The starting design is a helical minibinder of 63 residues, modelled against a putative licABCH operon regulator from Catenibacterium.

Target sequence: MVIELEEKFKLRKAEIFATIKKYVTEANMDISDTVIDNLSIHLALSITRELSGSYIEMSSSQIEQLKQANTYQISQLIIYDLSKKYDVKISEDDICYCAMYLSNMTLLDLDFFSECDIIDQETESITLEAVQEINNRLGLNLKKNDDFYQGLSMHFYPAIQRLKNDEQLHDNVLTDKIKTENETEYKCAMILNDVVKEHYHKSFNEDELAYIALHFGTALR

Starting binder sequence: SWDEIKNLYFDILIDSLAARVDSGESAEEIVKNIKLTDEERAVLLAVAPSMSLAEVIFFAKNR

The predicted pose of the binder on its target:
Amino acid sequence: MVIELEEKFKLRKAEIFATIKKYVTEANMDISDTVIDNLSIHLALSITRELSGSYIEMSSSQIEQLKQANTYQISQLIIYDLSKKYDVKISEDDICYCAMYLSNMTLLDLDFFSECDIIDQETESITLEAVQEINNRLGLNLKKNDDFYQGLSMHFYPAIQRLKNDEQLHDNVLTDKIKTENETEYKCAMILNDVVKEHYHKSFNEDELAYIALHFGTALR
Amino acid sequence: SWDEIKNLYFDILIDSLAARVDSGESAEEIVKNIKLTDEERAVLLAVAPSMSLAEVIFFAKNR
């Protein structure tokens, strides 16, 4: 049963990927295959469940923002095509989620920026400083506009709050594996920790560093 | 490989959620009520930042 569902999911994902790729290409939009792949996962799950409201509802502010996105109109075309192909009802929310994915955004991005501008600015400054120090020490060329940077920033903000409140995570079952098999990624996290220590006079423990190291895994490929 | 590490963490996340969500509830109802642990959130942000919680719960229910 689970194996059969996984195979049907993989086939549906591939069909949806091809549909999205076709529309994006015809519209001359420069959207990465990674973004299209993530959207295809989302839509395959949504269609499988036949539930347009199976995810967290968007606020009126989030919806209004997405309806103004340059990805909204192509999302309407994509969602209409998929609703016909799979004979399912797909709602306005599906169109908005499609537009969000094509714009390379998440619900956390939409909510996070509106609530934490001052803290985000501090976190952004420290994140950028840490990346610059990593580049200097390791001879790398990591950039703010690379995909890893957004994920790191979103992780770093709550991690800094845990650090400040002495509530650091202590249960990362793969810490030793990362330290031994992904030494460069863990070294990036340790350099970031040096910058954090300068700003807060506190240091992340090894379990927190292992989570941070995961973000550097994609960056170093 | 790095992909193997990411997949291993994703499996750990799904296993953790699967242990908590096998109540016969719809994924929609589970999403409304579930609270991710800090460890689950850390993994989600690191290995699946573009997935919604509903998508993750779907994988957990169909584990």
């Amino acid at each position: 049963m689970v194996i059969e569902l996984e195979e049907k999911f993989k086939l549906r994902k591939a069909e949806i990927f091809a549909t999205i790729k076709k529309y994006v290409t015809e519209a001359n939009m420069d959207i990465s295959d990674t973004v299209i792949d993530n959207l295809s996962i989302h839509l395959a799950l949504s269609i499988t469940r036949e539930l347009s409201g199976s995810y967290i509802e968007m606020s009126s502010s989030q919806i209004e923002q997405l309806k103004q996105a340059n990805t909204y109109q192509i999302s309407q075309l994509i969602i209409y095509d998929l609703s016909k192909k799979y004979d399912v009802k797909i709602s306005e929310d599906d169109i908005c989620y499609c537009a969000m994915y094509l714009s390379n955004m998440t619900l956390l991005d939409l909510d996070f920026f509106s609530e934490c501008d001052i803290i985000d600015q501090e976190t952004e400054s420290i994140t950028l400083e840490a990346v610059q120090e990593i580049n200097n020490r390791l001879g790398l060329n990591l950039k703010k506009n690379d995909d890893f940077y957004q994920g790191l920033s979103m992780h770093f903000y709550p991690a800094i709050q845990r650090l400040k409140n002495d509530e650091q995570l202590h249960d990362n079952v793969l810490t030793d594996k990362i330290k031994t098999e992904n030494e460069t990624e863990y070294k990036c996290a340790m350099i970031l920790n040096d910058v954090v220590k300068e700003h807060y006079h506190k240091s992340f423990n090894e379990d927190e560093l292992a989570y941070i190291a995961l973000h550097f895994g994609t960056a170093l490929r | 490989s790095w992909d193997e590490i990411k997949n291993l963490y994703f499996d750990i996340l799904i296993d953790s959620l699967a242990a908590r969500v096998d109540s016969g509830e719809s994924a929609e109802e589970i999403v409304k009520n579930i609270k991710l642990t800090d460890e689950e959130r850390a993994v989600l942000l690191a290995v699946a930042p573009s997935m919604s919680l509903a998508e993750v719960i779907f994988f957990a229910k169909n584990r």

All structures here are predictions, and every outcome is computed from their interfaces rather than measured.

The binder rests on its first and third helices. In the first, Trp2 lies against the target's Asn182, Leu214, Gly217 and Arg221, while Ile5, Leu8 and Ile12 together cover target Leu174 and Lys177. Binder Tyr9 hydrogen-bonds to target Asn172 and touches target Leu174, Ile178 and Leu214. In the third helix, Asp38 and Glu39 meet target Leu169, Ala42 meets target Tyr211, Leu45 meets target Met154, and Ala46 meets target Leu214 and His215. Mutations are always in the binder.

## Design 1

What happens with glutamine in place of Trp2 and tryptophan in place of Ser52?

Predicted affinity decreases sharply, and the binder can no longer be placed reliably. Glutamine probably cannot replace the broad ring lying on target Leu214 and Gly217. Added bulk at loop position 52, where serine only grazes target Tyr101, may also contribute.

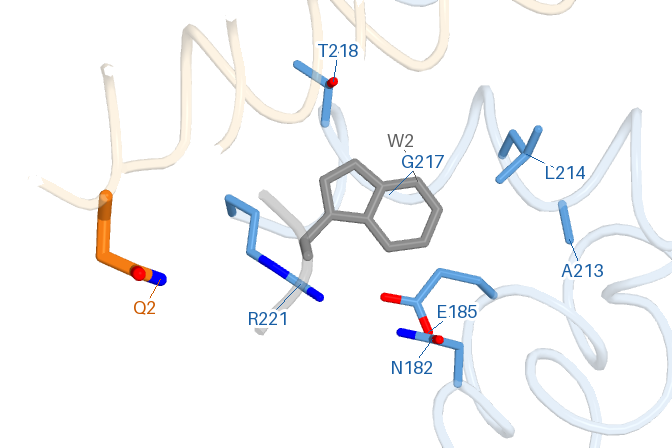
Glutamine (orange) in place of Trp2 (gray) is overlaid on the earlier pose, with target residues in blue, including Leu214, Gly217 and Arg221. The close-ups each come from a single predicted structure, whose polar contacts are dashed; a bond that most other predictions lack is treated as absent in the text.

## Design 2

How does the starting design fare with tyrosine in place of Asp38 and glutamine in place of Glu55?

The pair is expected to reduce affinity greatly. Originally Asp38 rests on target Leu169, and Glu55, in the fourth helix, brushes target Ile41. Two negative charges go, but without a dependable bound model the contacts do not explain the drop.

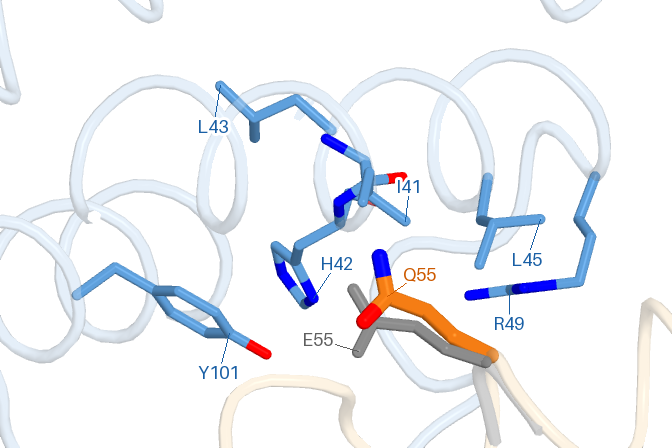
Glutamine in place of Glu55 is overlaid on the earlier pose near target Ile41, His42 and Arg49.

## Design 3

What follows from alanine in place of Leu45 and tyrosine in place of Phe58?

Predicted affinity decreases, and the binding arrangement becomes uncertain. Alanine may be too short to keep leucine's nonpolar contact with target Met154. Binder Phe58 has no consistent partner, though its mutation cannot be ruled out as a cause.

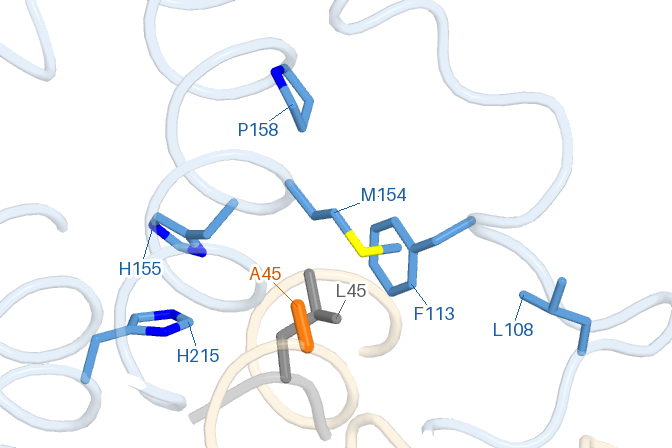
Alanine in place of Leu45 appears with target Leu108, Met154 and His155.

## Design 4

What is the effect of glutamine in place of Ala46 and histidine in place of Glu55?

A large decrease in predicted affinity results, with no trustworthy placement. Binder Ala46 nestles against target Leu214 and His215, where a longer, polar side chain may not fit. Binder Glu55 has only a faint contact to lose, but its share is unknown.

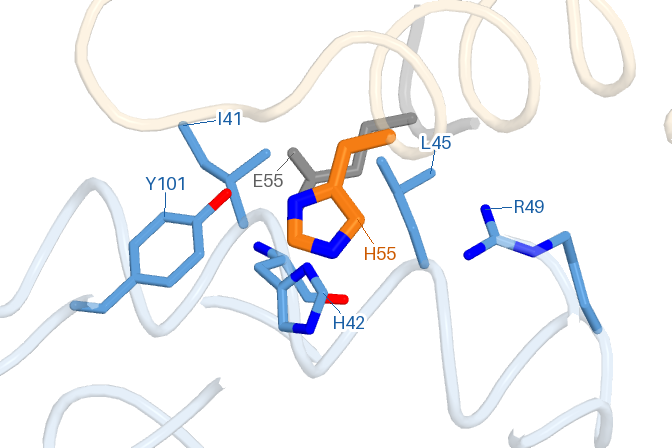
Histidine in place of Glu55 is superimposed on the earlier pose beside target Ile41, His42 and Tyr101.

## Design 5

How do serine in place of Leu45 and tyrosine in place of Glu55 affect the prediction?

Together they are expected to reduce affinity. The new contacts cannot be read reliably, but small, polar serine seems a poor substitute for leucine against the target's nonpolar Met154. The tyrosine's part is not isolated here.

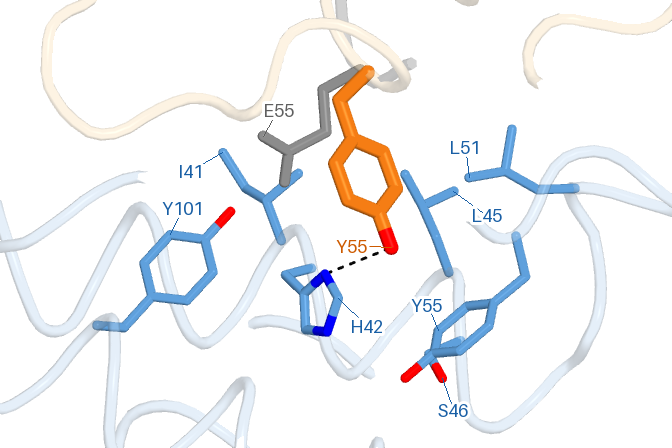
Tyrosine in place of Glu55 is shown with target Ile41, His42 and Leu45.

## Design 6

What about aspartate in place of Trp2 with histidine in place of Ala46?

Predicted affinity decreases steeply, and no clear binding mode emerges. Both original residues touch target Leu214. A charge at one position and a ring at the other could each disturb the fit around that hydrophobic side chain.

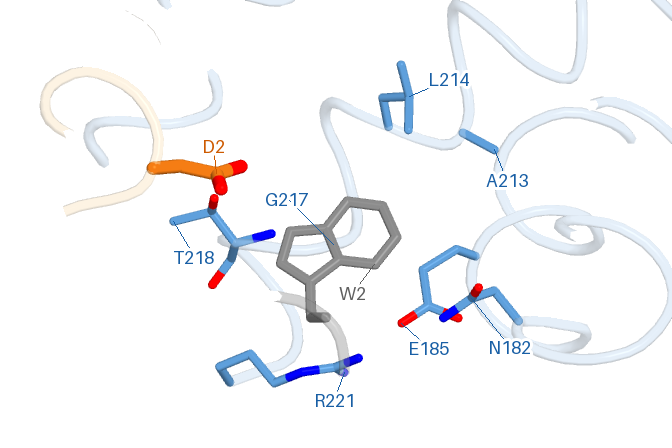
Aspartate in place of Trp2 is overlaid on the earlier pose near target Glu185, Leu214 and Arg221.

## Design 7

Where do leucine in place of Ala54 and tyrosine in place of Glu55 leave the binder?

Predicted affinity is about the same, so the start remains the best design so far. Leucine reaches target Tyr55, where alanine had no steady partner, and the new tyrosine lies against target Ile41 and Leu45. The binder shifts, bringing Trp2 against target Glu185 and Ala213 too. Extra contacts thus need not improve a prediction. Tolerance of this tyrosine also suggests that losing binder Leu45 is the main trouble in Design 5.

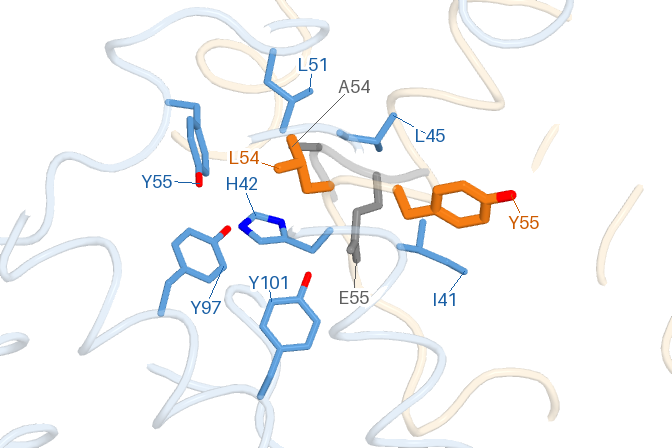
Leucine in place of Ala54 and tyrosine in place of Glu55 appear with target Ile41, Leu45 and Tyr55.

## Design 8

What results from alanine in place of Leu45 and glutamate in place of Phe58?

This combination is expected to reduce affinity, and its position on the target is unresolved. Designs 3, 5 and 8 all shorten binder Leu45 and fall behind with different accompanying mutations, which points to the contact with target Met154 as a likely common factor.

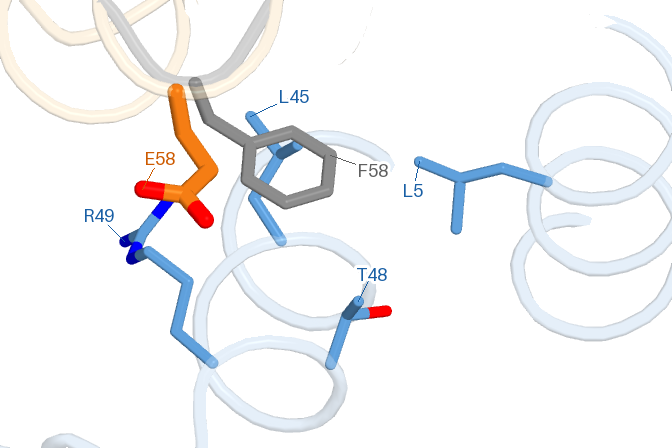
Glutamate in place of Phe58 is laid over the earlier pose near target Leu45, Thr48 and Arg49.

## Design 9

How does the binder respond to leucine in place of Ile5 and methionine in place of Ile12?

Predicted affinity holds roughly steady, and neither mutation is kept. In a shifted pose, leucine retains target Lys177 and adds target Ile178 and Leu214, while methionine retains target Leu174 and adds target Val173. Binder Glu28 also approaches target Glu57, and repulsion between them may offset the extra packing.

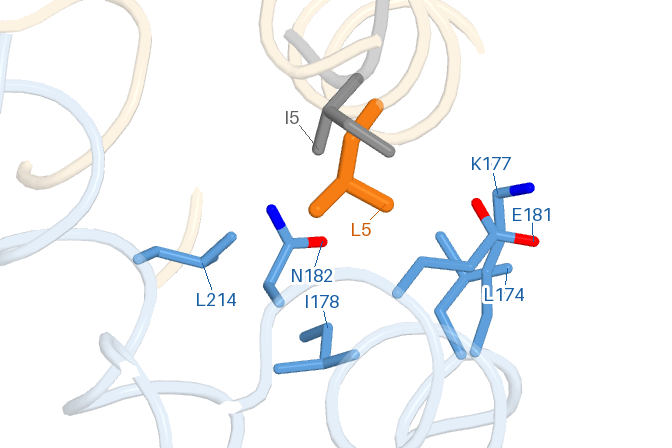
Leucine in place of Ile5 is drawn with target Lys177, Ile178 and Leu214.

## Design 10

What changes with phenylalanine in place of Trp2 and aspartate in place of Ser52?

Predicted affinity decreases, and the complex is not modelled with confidence. The loss is milder than in Designs 1 and 6, perhaps because phenylalanine preserves some aromatic surface. The new charge at position 52, formerly just within reach of target Tyr101, could matter too.

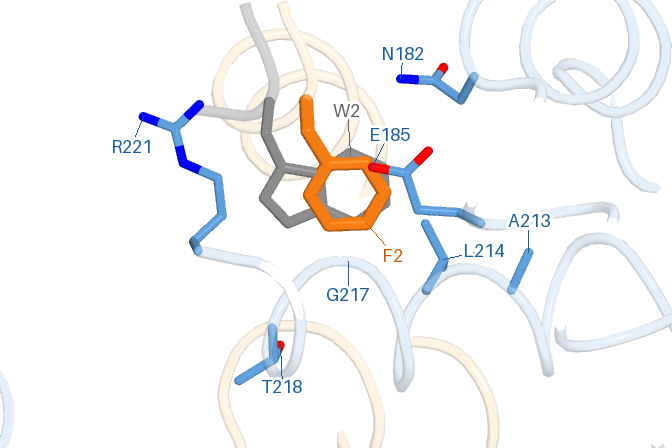
Phenylalanine in place of Trp2 appears with target Asn182, Leu214 and Gly217.

## Design 11

What do valine in place of Ile5 and leucine in place of Arg63 do?

They are expected to reduce affinity. Binder Ile5 leans on target Lys177, whereas the terminal Arg63 has no lasting contact. Valine's shorter reach is a plausible cause, but there is no reliable pose in which to check it.

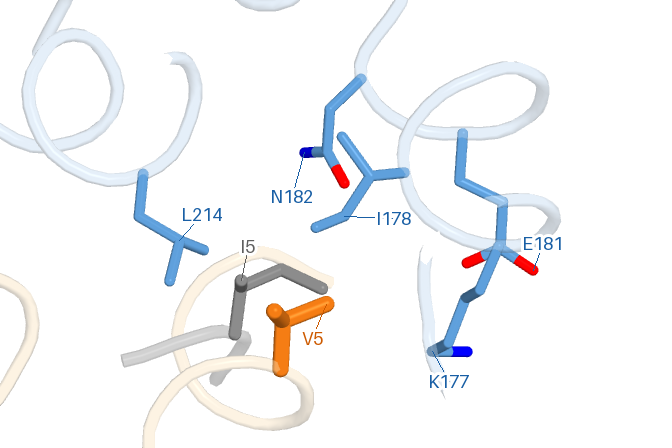
Valine in place of Ile5 is shown near target Lys177, Ile178 and Glu181.

## Design 12

How does a design with arginine in place of Trp2 and methionine in place of Glu39 compare?

Its predicted affinity decreases greatly, and its placement is uncertain. Removing binder Glu39, which touches target Leu169, should ease repulsion from nearby target Asp171, yet the pair shows no benefit. As in the other designs lacking Trp2, loss of the large ring is the likely explanation.

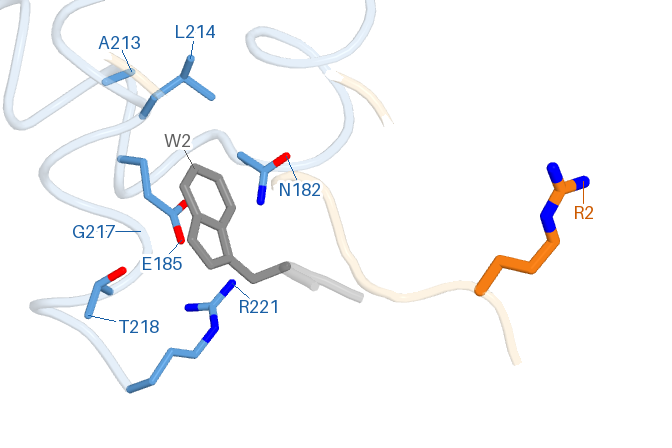
Arginine in place of Trp2 is superimposed on the earlier pose beside target Glu185, Leu214 and Arg221.

## Design 13

What happens with alanine in place of Tyr9 and isoleucine in place of Phe59?

Predicted affinity increases greatly, making this the best design so far, and both mutations carry forward. Alanine gives up the hydrogen bond to target Asn172 and only skims target Leu174 and Leu214. Isoleucine lightly touches target Leu45, where phenylalanine had no regular contact.

The binder also resettles: its Glu39 meets target Tyr211, and the backbone of its Ala46 hydrogen-bonds to target Thr218. Removing the bulky tyrosine may let the third helix seat better, although neither mutation is tested alone.

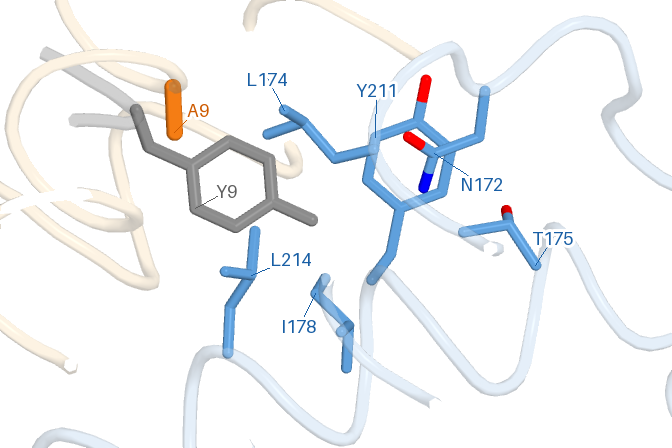
Alanine in place of Tyr9 appears with target Asn172, Leu174 and Leu214.

## Design 14

What comes of adding valine in place of Lys32 and glutamine in place of Ser52?

These mutations are expected to enhance affinity over Design 13, and both join the best design so far. In the second helix, Lys32 had no stable partner, while valine offers a nonpolar surface to target Ile56 and Tyr97. In Design 13, binder Ser52 hydrogen-bonds to target Tyr101. The longer glutamine stays against that ring but bonds to target Asn38 instead. The pose moves, and binder Ala54 also meets target Tyr101. Either mutation, or both, could supply the gain.

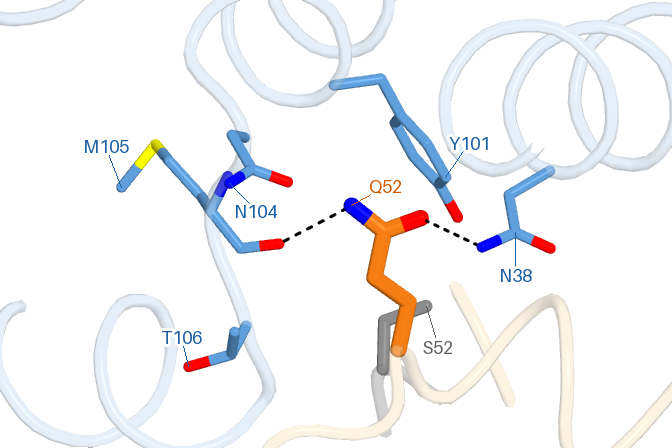
Glutamine in place of Ser52 is shown near target Asn38 and Tyr101, with the previous binder overlaid on the new pose.

## Design 15

How does that design fare with lysine in place of Glu4 and glutamine in place of Glu55?

Predicted affinity is essentially unchanged, so neither is retained. Lysine removes a like-charge pairing with target Glu181 but finds no steady partner, and the backbone of binder Ser1 loses its hydrogen bond to that glutamate. Glutamine merely brushes target Asn38, to which binder Glu55 was hydrogen-bonded. The relief and the losses may cancel.

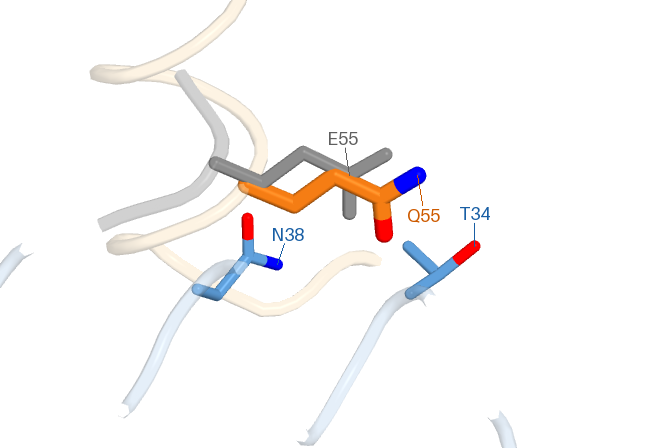
Glutamine in place of Glu55 is drawn with target Thr34 and Asn38.

## What the target favors

The best design overall is Design 14, which carries Ala9, Val32, Gln52 and Ile59. Its interface is confidently modelled, and its predicted affinity is far above that of the start.

Final binder sequence: SWDEIKNLAFDILIDSLAARVDSGESAEEIVVNIKLTDEERAVLLAVAPSMQLAEVIFIAKNR

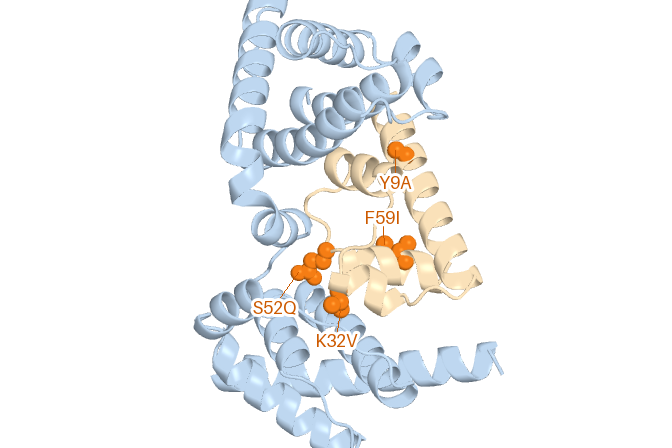
The whole final complex shows the target in pale blue and the binder in pale orange, with side chains that differ from the start as orange spheres.

The predictions favor a largely hydrophobic face on the binder's first and third helices. Tryptophan suits position 2, against target Leu214, Gly217, Thr218 and Arg221. Sizeable nonpolar side chains at positions 5, 8 and 12 cover the target from Val173 to Ile178. Leucine at 45 reaches target Leu108, Met154 and His155, while alanine at 46 fits against target Leu214 and His215. Alongside, binder Asp38 and Arg41 form salt bridges with target Arg162 and Asp111, respectively.

Two pairs of mutations are favored: small alanine at 9 with isoleucine at 59, and nonpolar valine at 32 with hydrogen-bonding glutamine at 52. The latter pair engages target Ile56, Tyr97, Asn38 and Tyr101.

Since the mutations come in pairs, advice on any one position is an inference. With that limit, the predictions argue against replacing binder Trp2, shortening Ile5 or Leu45, putting a large polar side chain at 46, or combining tyrosine at 38 with glutamine at 55.